Researcher: The target is an SMI1-KNR4 cell-wall protein from Bacillota, possibly a single domain of it.

Target sequence: MENIISVIKKLEGLRHSKGVSEIEIKSAEERLDLVFSADYKMYLENFGAISAKGIELTGLNVSSRINVVDVTLNERELNPNIPSNMYVIENIAIEGILILQNEKSEVFEARETGKMNKIHNNLSDYLSSYNSVI

Starting minibinder: NKMSKEDKKVWKKAEKAIKKSEKDFKKREKELKKLIKKDPKNRKELEKELKDAQSRYKELRGFFFDYELFLLEMAQ

Modelled complex:
């Protein structure tokens, strides 16, 4: 399993904000009443938020449109089927698809119909699938 | 590399533009979804129009997402 830091550093067109502190992460978890996975925490600590070719991940210390707390709370209000233990890591927008993660690093695709499918075991696998498809 | 007063002004205009585009997209998306349910004769064409609208919004959002991160890098 390739670690998340090295996977992200290889992304084409990578931009990132500033990594965040453990205190900021804990505050975000408290606001969402959930626990972030180890790989998402590592991502936040090292990068804050990222964009790359075909990838737009939520993060912290960014505007509300990118902020994982604001995005997740907004989506919970609009989509009552979103489990309370999951946070939004990407809004695909096409076909109304959201990408969610839980504390165990599992990555899910959620559709507005309420259909949930686990698509990857962790963030590294999710991001690596972008490179494989393109 | 410092973010200028002019760059902040441009970003504020861009932020307003993306908010308006998101609102317009959500409105159009809702309209198209209603039409798809009510008009089986044109369902495939309407579904294509919906997908095209979603793709255009995704591209626009991606541009501004990237621009915000660029500005944050420059401010560091």

How does this 76-residue binder sit?

Modeller: Every structure and effect here is computed by a prediction model, not measured. The binder lies against the target mainly through helix 2. Its Phe65 rests on target Ser51, Glu56, Leu57 and Ile66. Its Lys58 and Arg61 form salt bridges with target Glu56, while its Asp66 and Glu73 pair with target Arg15.

Researcher: What does Glu22 to Lys do in the binder's helix 1?

Modeller: Predicted binding is about the same, so the starting design remains the current lead. The glutamate only grazes target Arg65, and the lysine only grazes target Asn91 and Ala93. The binder shifts, gaining helix 1 contacts but losing salt bridges to target Glu95 and Glu112, changes that may offset each other.

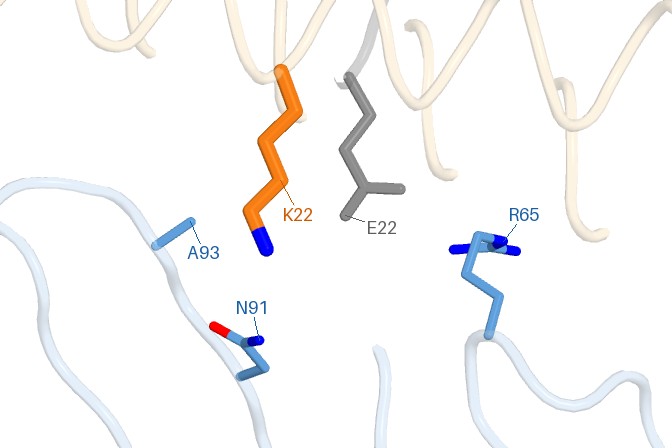
Glu22 to Lys, with the old side chain gray, the new one orange, and target Arg65, Asn91 and Ala93 blue. Dashes in these pictures mark polar contacts in a single prediction; a bond that most other predictions lack is treated as absent in the text.

Researcher: And Gly62 to Glu, in helix 2?

Modeller: This mutant is a better predicted binder and becomes the current lead. Glycine hardly reaches target Glu56, while glutamate brushes target Arg15 and the stretch from Ser51 to Gly54. The binder resettles, bringing its Phe65 against target Arg15 and His16. The gain may come from that shift, or from glutamate's greater tendency to form a helix.

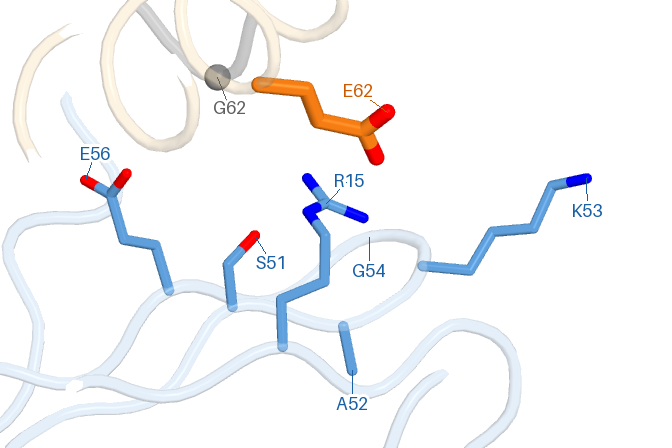
Gly62 to Glu, with target Arg15, Ser51 through Gly54, and Glu56.

Researcher: What about Asp66 to Trp, one turn along?

Modeller: The calculation shows little change, and aspartate stays. Aspartate both lies against target Arg15 and pairs with its charge. Tryptophan keeps only the packing, though a broad ring against arginine might make up for the salt bridge.

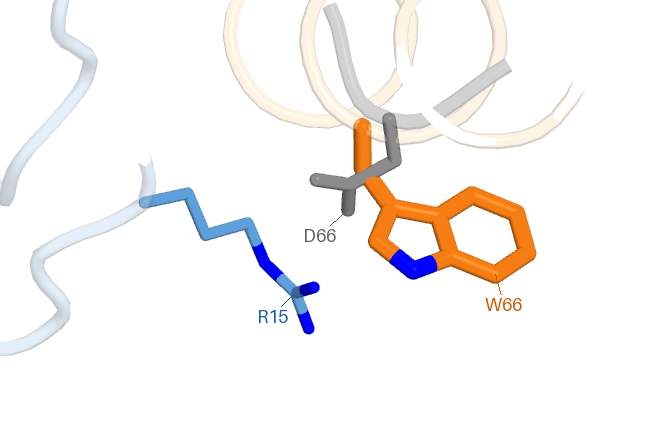
Asp66 to Trp beside target Arg15.

Researcher: And Asp66 to Tyr?

Modeller: That underperforms the current lead in silico and is dropped. Like tryptophan, tyrosine lies against target Arg15 without a salt bridge, so the contacts don't explain why the two rings fare differently.

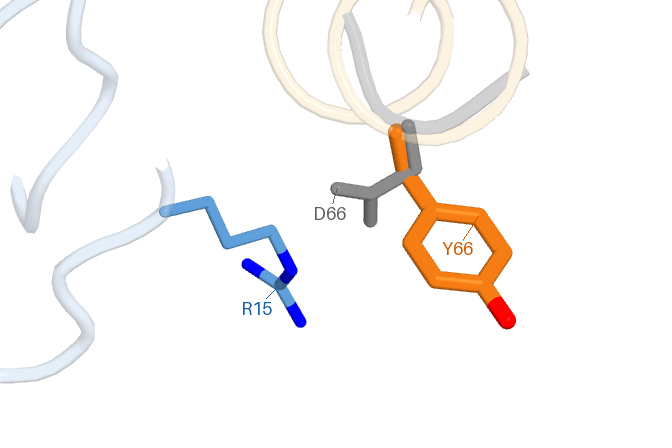
Asp66 to Tyr beside target Arg15.

Researcher: How do Arg61 to Ser and Leu69 to Ser fare together in helix 2?

Modeller: The calculation strongly disfavors the pair, and neither is kept. In the current lead, Arg61 pairs with target Glu56 and hydrogen-bonds to the backbone of target Asn91 and Ile92, while Leu69 rests on target Ser17. The mutant cannot be placed reliably. Serines are probably too short to replace those contacts, but either substitution could be responsible.

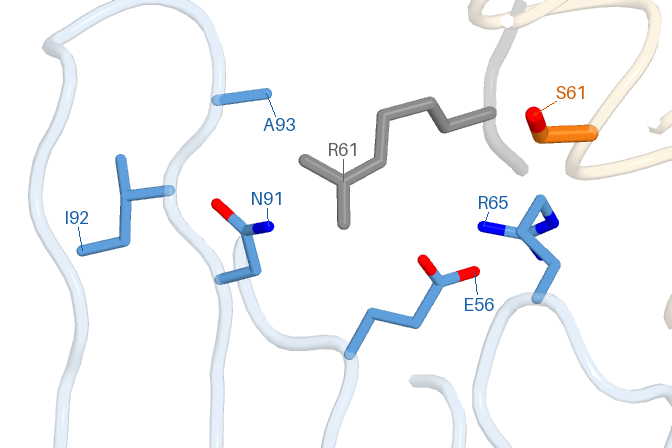
Arg61 to Ser, with target Glu56, Arg65, Asn91, Ile92 and Ala93.

Researcher: What happens with Phe65 to Tyr, between those positions?

Modeller: It is about as likely to bind, by the model, so phenylalanine stays. The original ring touches target Arg15, His16, Ile50, Ser51, Glu56 and Ile66. Tyrosine holds on to Ser51, Glu56 and Ile66 and hydrogen-bonds to the backbone of target Leu57, apparently an even trade of packing for a polar bond.

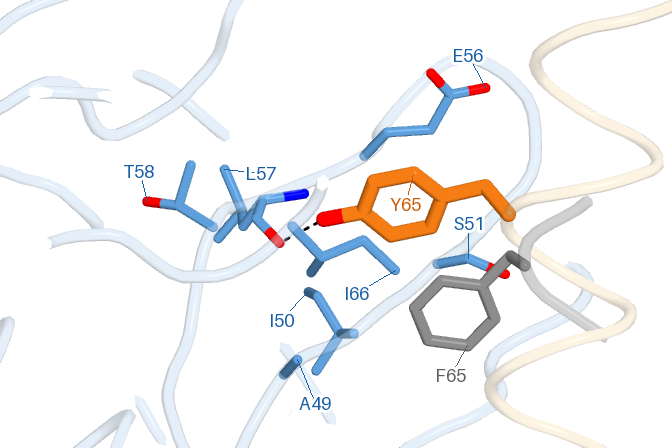
Phe65 to Tyr, with target Ile50, Ser51, Glu56, Leu57 and Ile66.

Researcher: And Phe65 to Gly?

Modeller: This too is computed to be roughly neutral, and the current lead stands. The ring's packing disappears, leaving faint contact with target Ser51, Glu56 and Arg65. The binder moves, however, setting its Ile18 on target Arg65 and its Leu69 on target Arg15, which may compensate.

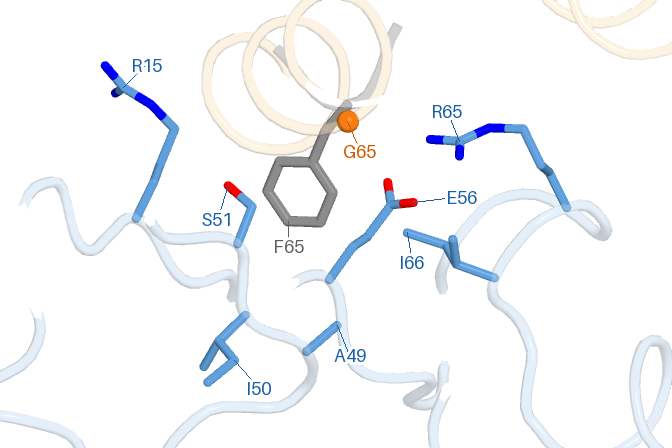
Phe65 to Gly, with target Arg15, Ser51, Glu56, Arg65 and Ile66.

Researcher: What does Glu68 to Met do, further along helix 2?

Modeller: It makes a far better predicted binder, and joins Glu62 in the current lead. Glutamate hydrogen-bonds to target Ser63 and pairs with target Arg65. Methionine instead lies across Val62, Ser63 and Ile66 in that target loop, where a flexible nonpolar chain plausibly suits the valine and isoleucine. Helix 1 also engages, with binder Glu15 hydrogen-bonding to target Ser63 and Ser64, and binder Ile18 meeting target Arg65.

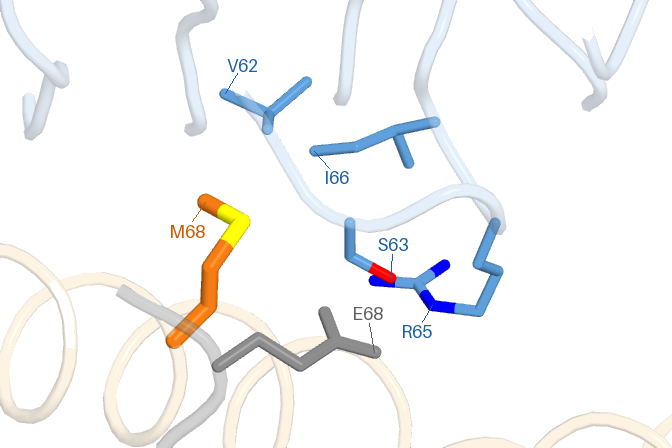
Glu68 to Met, with target Val62, Ser63, Arg65 and Ile66.

Researcher: And Met68 to His?

Modeller: The substitution is computed to be unfavorable, so methionine stays. Histidine still touches target Val62 and Ser63 and adds a hydrogen bond to the Ser63 backbone, but loses target Ile66. Since glutamate also lacks that contact just before the change to methionine, nonpolar coverage here seems worth more than hydrogen bonding.

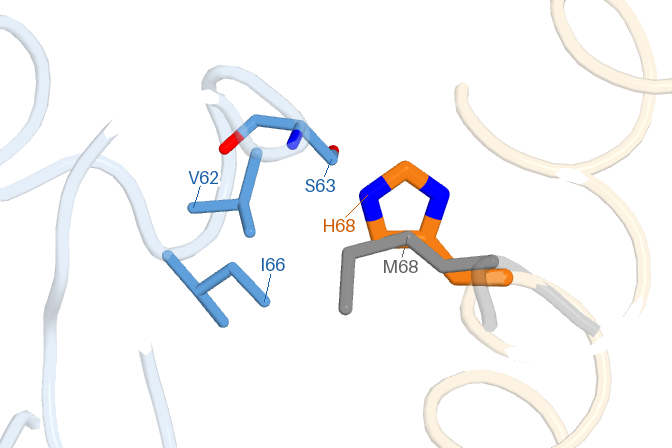
Met68 to His, with target Val62, Ser63 and Ile66.

Researcher: What about Glu29 to Asp, in helix 1?

Modeller: It is a poorer predicted binder and is set aside. Glutamate lies along target Ile94 and hydrogen-bonds to the backbone of target Glu95, whereas aspartate makes no consistent contact. The charge is the same, so the shorter reach is the likely cause. Binder Glu22 and Arg61 also lose hydrogen bonds to target Asn91.

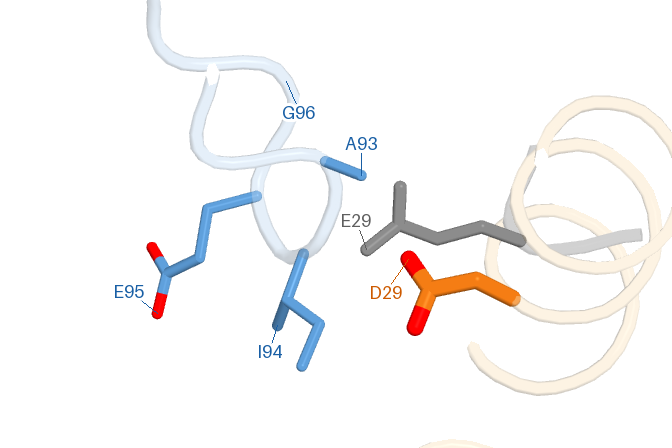
Glu29 to Asp, with target Ala93, Ile94, Glu95 and Gly96.

Researcher: How about Arg61 to Leu with Leu69 to Ile?

Modeller: By the model, this mutant is much less likely to bind, and it is not kept. It has no dependable placement. Leucine cannot reproduce arginine's salt bridge to target Glu56 or its hydrogen bonds to the target backbone, and isoleucine may fit differently where Leu69 meets target His16 and Ser17. The two effects cannot be separated.

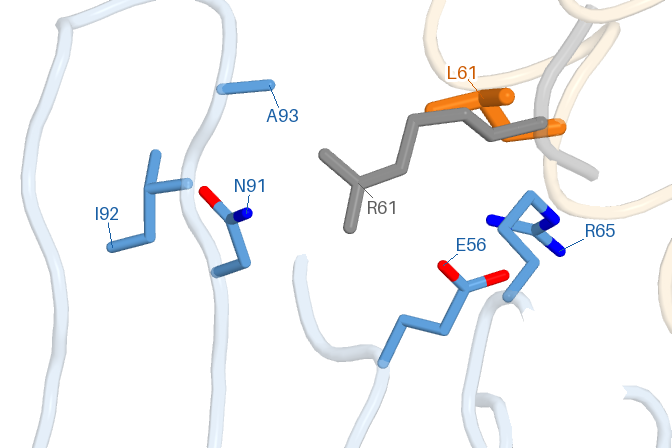
Arg61 to Leu, with target Glu56, Arg65, Asn91, Ile92 and Ala93.

Researcher: And Lys19 to Ser in helix 1, with Phe65 to Gln?

Modeller: The pair underperforms by a wide margin in silico, leaving the current lead in place. There, Lys19 hydrogen-bonds to target Ser64, and Phe65 covers a patch including target Ala49, Ile50 and Ile66. Polar glutamine may suit that patch poorly, but the mutant's position is uncertain and neither substitution can be singled out.

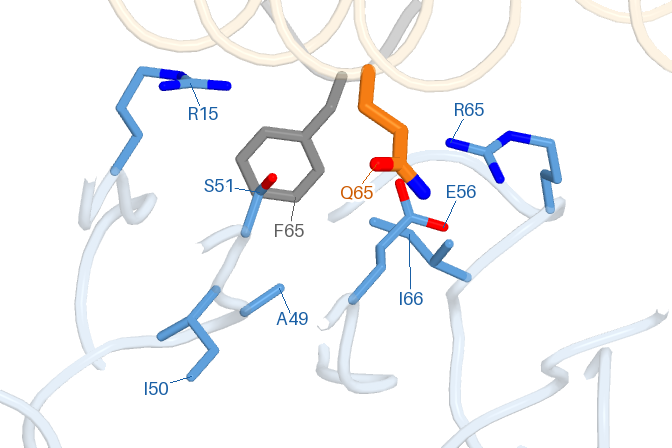
Phe65 to Gln, laid onto the earlier design's pose, with target Arg15, Ala49, Ile50, Ser51, Glu56 and Ile66.

Researcher: What does Lys33 to Arg do in helix 1?

Modeller: Predicted binding hardly changes, and lysine stays. Lysine just skims target Glu95, while arginine settles against it and forms a salt bridge. That pairing may gain little over leaving both charges in water.

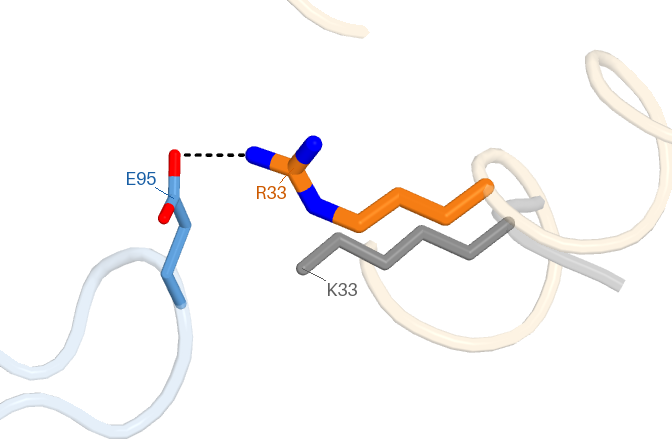
Lys33 to Arg beside target Glu95.

Researcher: And Ile18 to His with Phe64 to Ser, one on each helix?

Modeller: The calculation favors this mutant, which becomes the current lead. Histidine rests on target Arg65, as isoleucine does, and serine hydrogen-bonds to that arginine, which phenylalanine scarcely contacts. The backbone of binder Arg61 also bonds to it, although binder Glu15 and Lys19 lose hydrogen bonds to target Ser63 and Ser64. Polar surroundings may suit target Arg65, but the credit belongs to the pair.

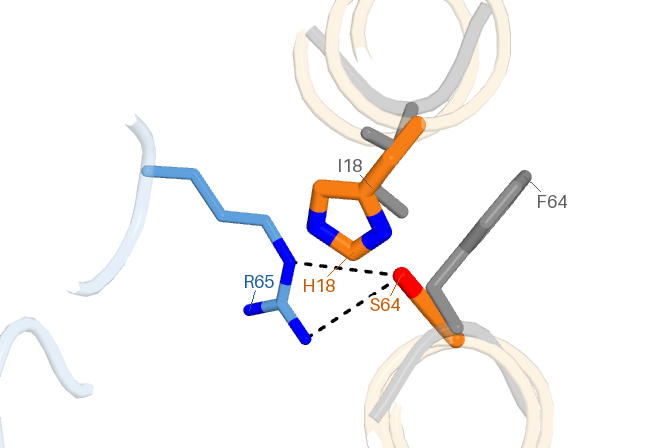
Ile18 to His and Phe64 to Ser around target Arg65.

Researcher: What about Phe65 to Ala?

Modeller: It is a far poorer predicted binder, so phenylalanine stays. The ring spans target Arg15, Ala49, Ile50, Ser51, Glu56 and Ile66, and alanine retains only Glu56. The binder shifts, and its Glu15 and Lys58 lose their packing on target Ser63 and Ile94. Glycine's neutral result comes from an earlier lead, so perhaps that design can resettle without the ring while this one cannot.

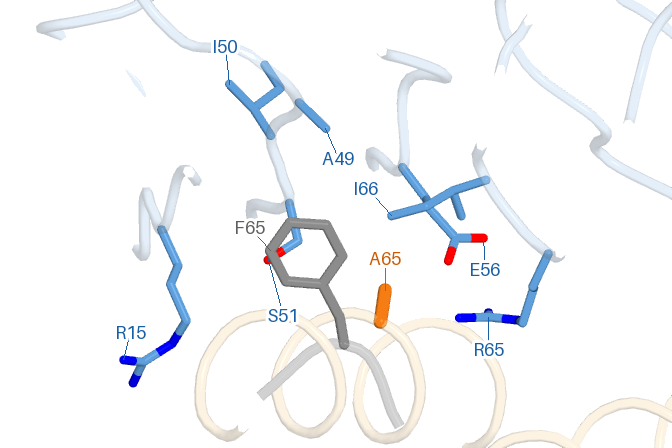
Phe65 to Ala, with target Arg15, Ala49, Ile50, Ser51, Glu56 and Ile66.

Researcher: And Lys26 to Arg, in helix 1?

Modeller: It performs about equally in silico and is not adopted. Lysine rests on target Ala93, which arginine only brushes. Binder Glu29 gains packing on target Ile94, possibly balancing the loss.

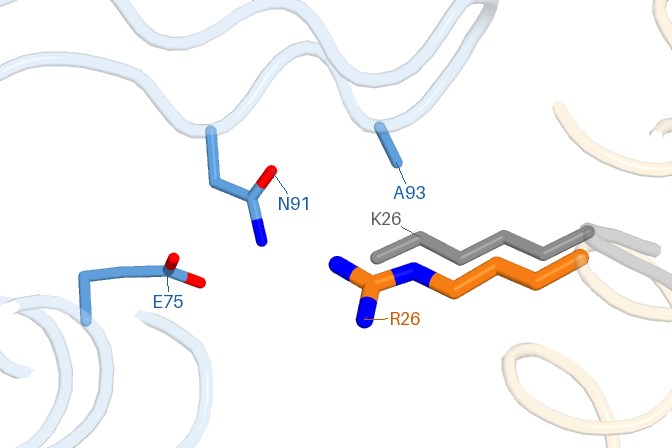
Lys26 to Arg, with target Glu75, Asn91 and Ala93.

Researcher: Which design is best overall?

Modeller: The one carrying Ile18 to His, Gly62 to Glu, Phe64 to Ser and Glu68 to Met. It is a far better predicted binder than the start, with a confidently modelled interface.

Final sequence: NKMSKEDKKVWKKAEKAHKKSEKDFKKREKELKKLIKKDPKNRKELEKELKDAQSRYKELREFSFDYMLFLLEMAQ

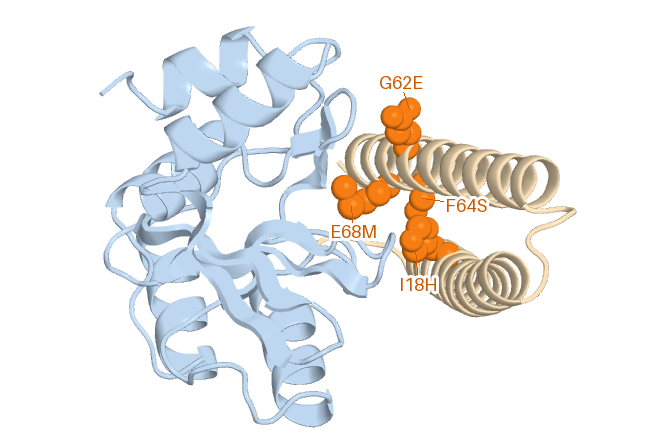
The whole final complex, with the target pale blue, the binder pale orange, and side chains that differ from the start as orange spheres.

Researcher: So what does this target want from a binder?

Modeller: On helix 2, the predictions favor an aromatic ring at 65 over target Ile50, Ser51 and Ile66, and nonpolar methionine at 68 against target Val62 and Ile66. They prefer glutamate to glycine at 62, and favor binder His18 and Ser64 together around target Arg65. On helix 1, position 29 appears to need glutamate's reach to the backbone of target Glu95.

They also favor keeping binder Arg61, which bonds to the backbone of target Asn91 and Ile92, along with binder Leu69, though the evidence covers those two only jointly. Binder Asp66 remains a suitable partner for target Arg15. By the model, the things to avoid are alanine at 65 in this final interface, glutamate or histidine at 68, aspartate at 29, tyrosine at 66, and serine at 19 combined with glutamine at 65.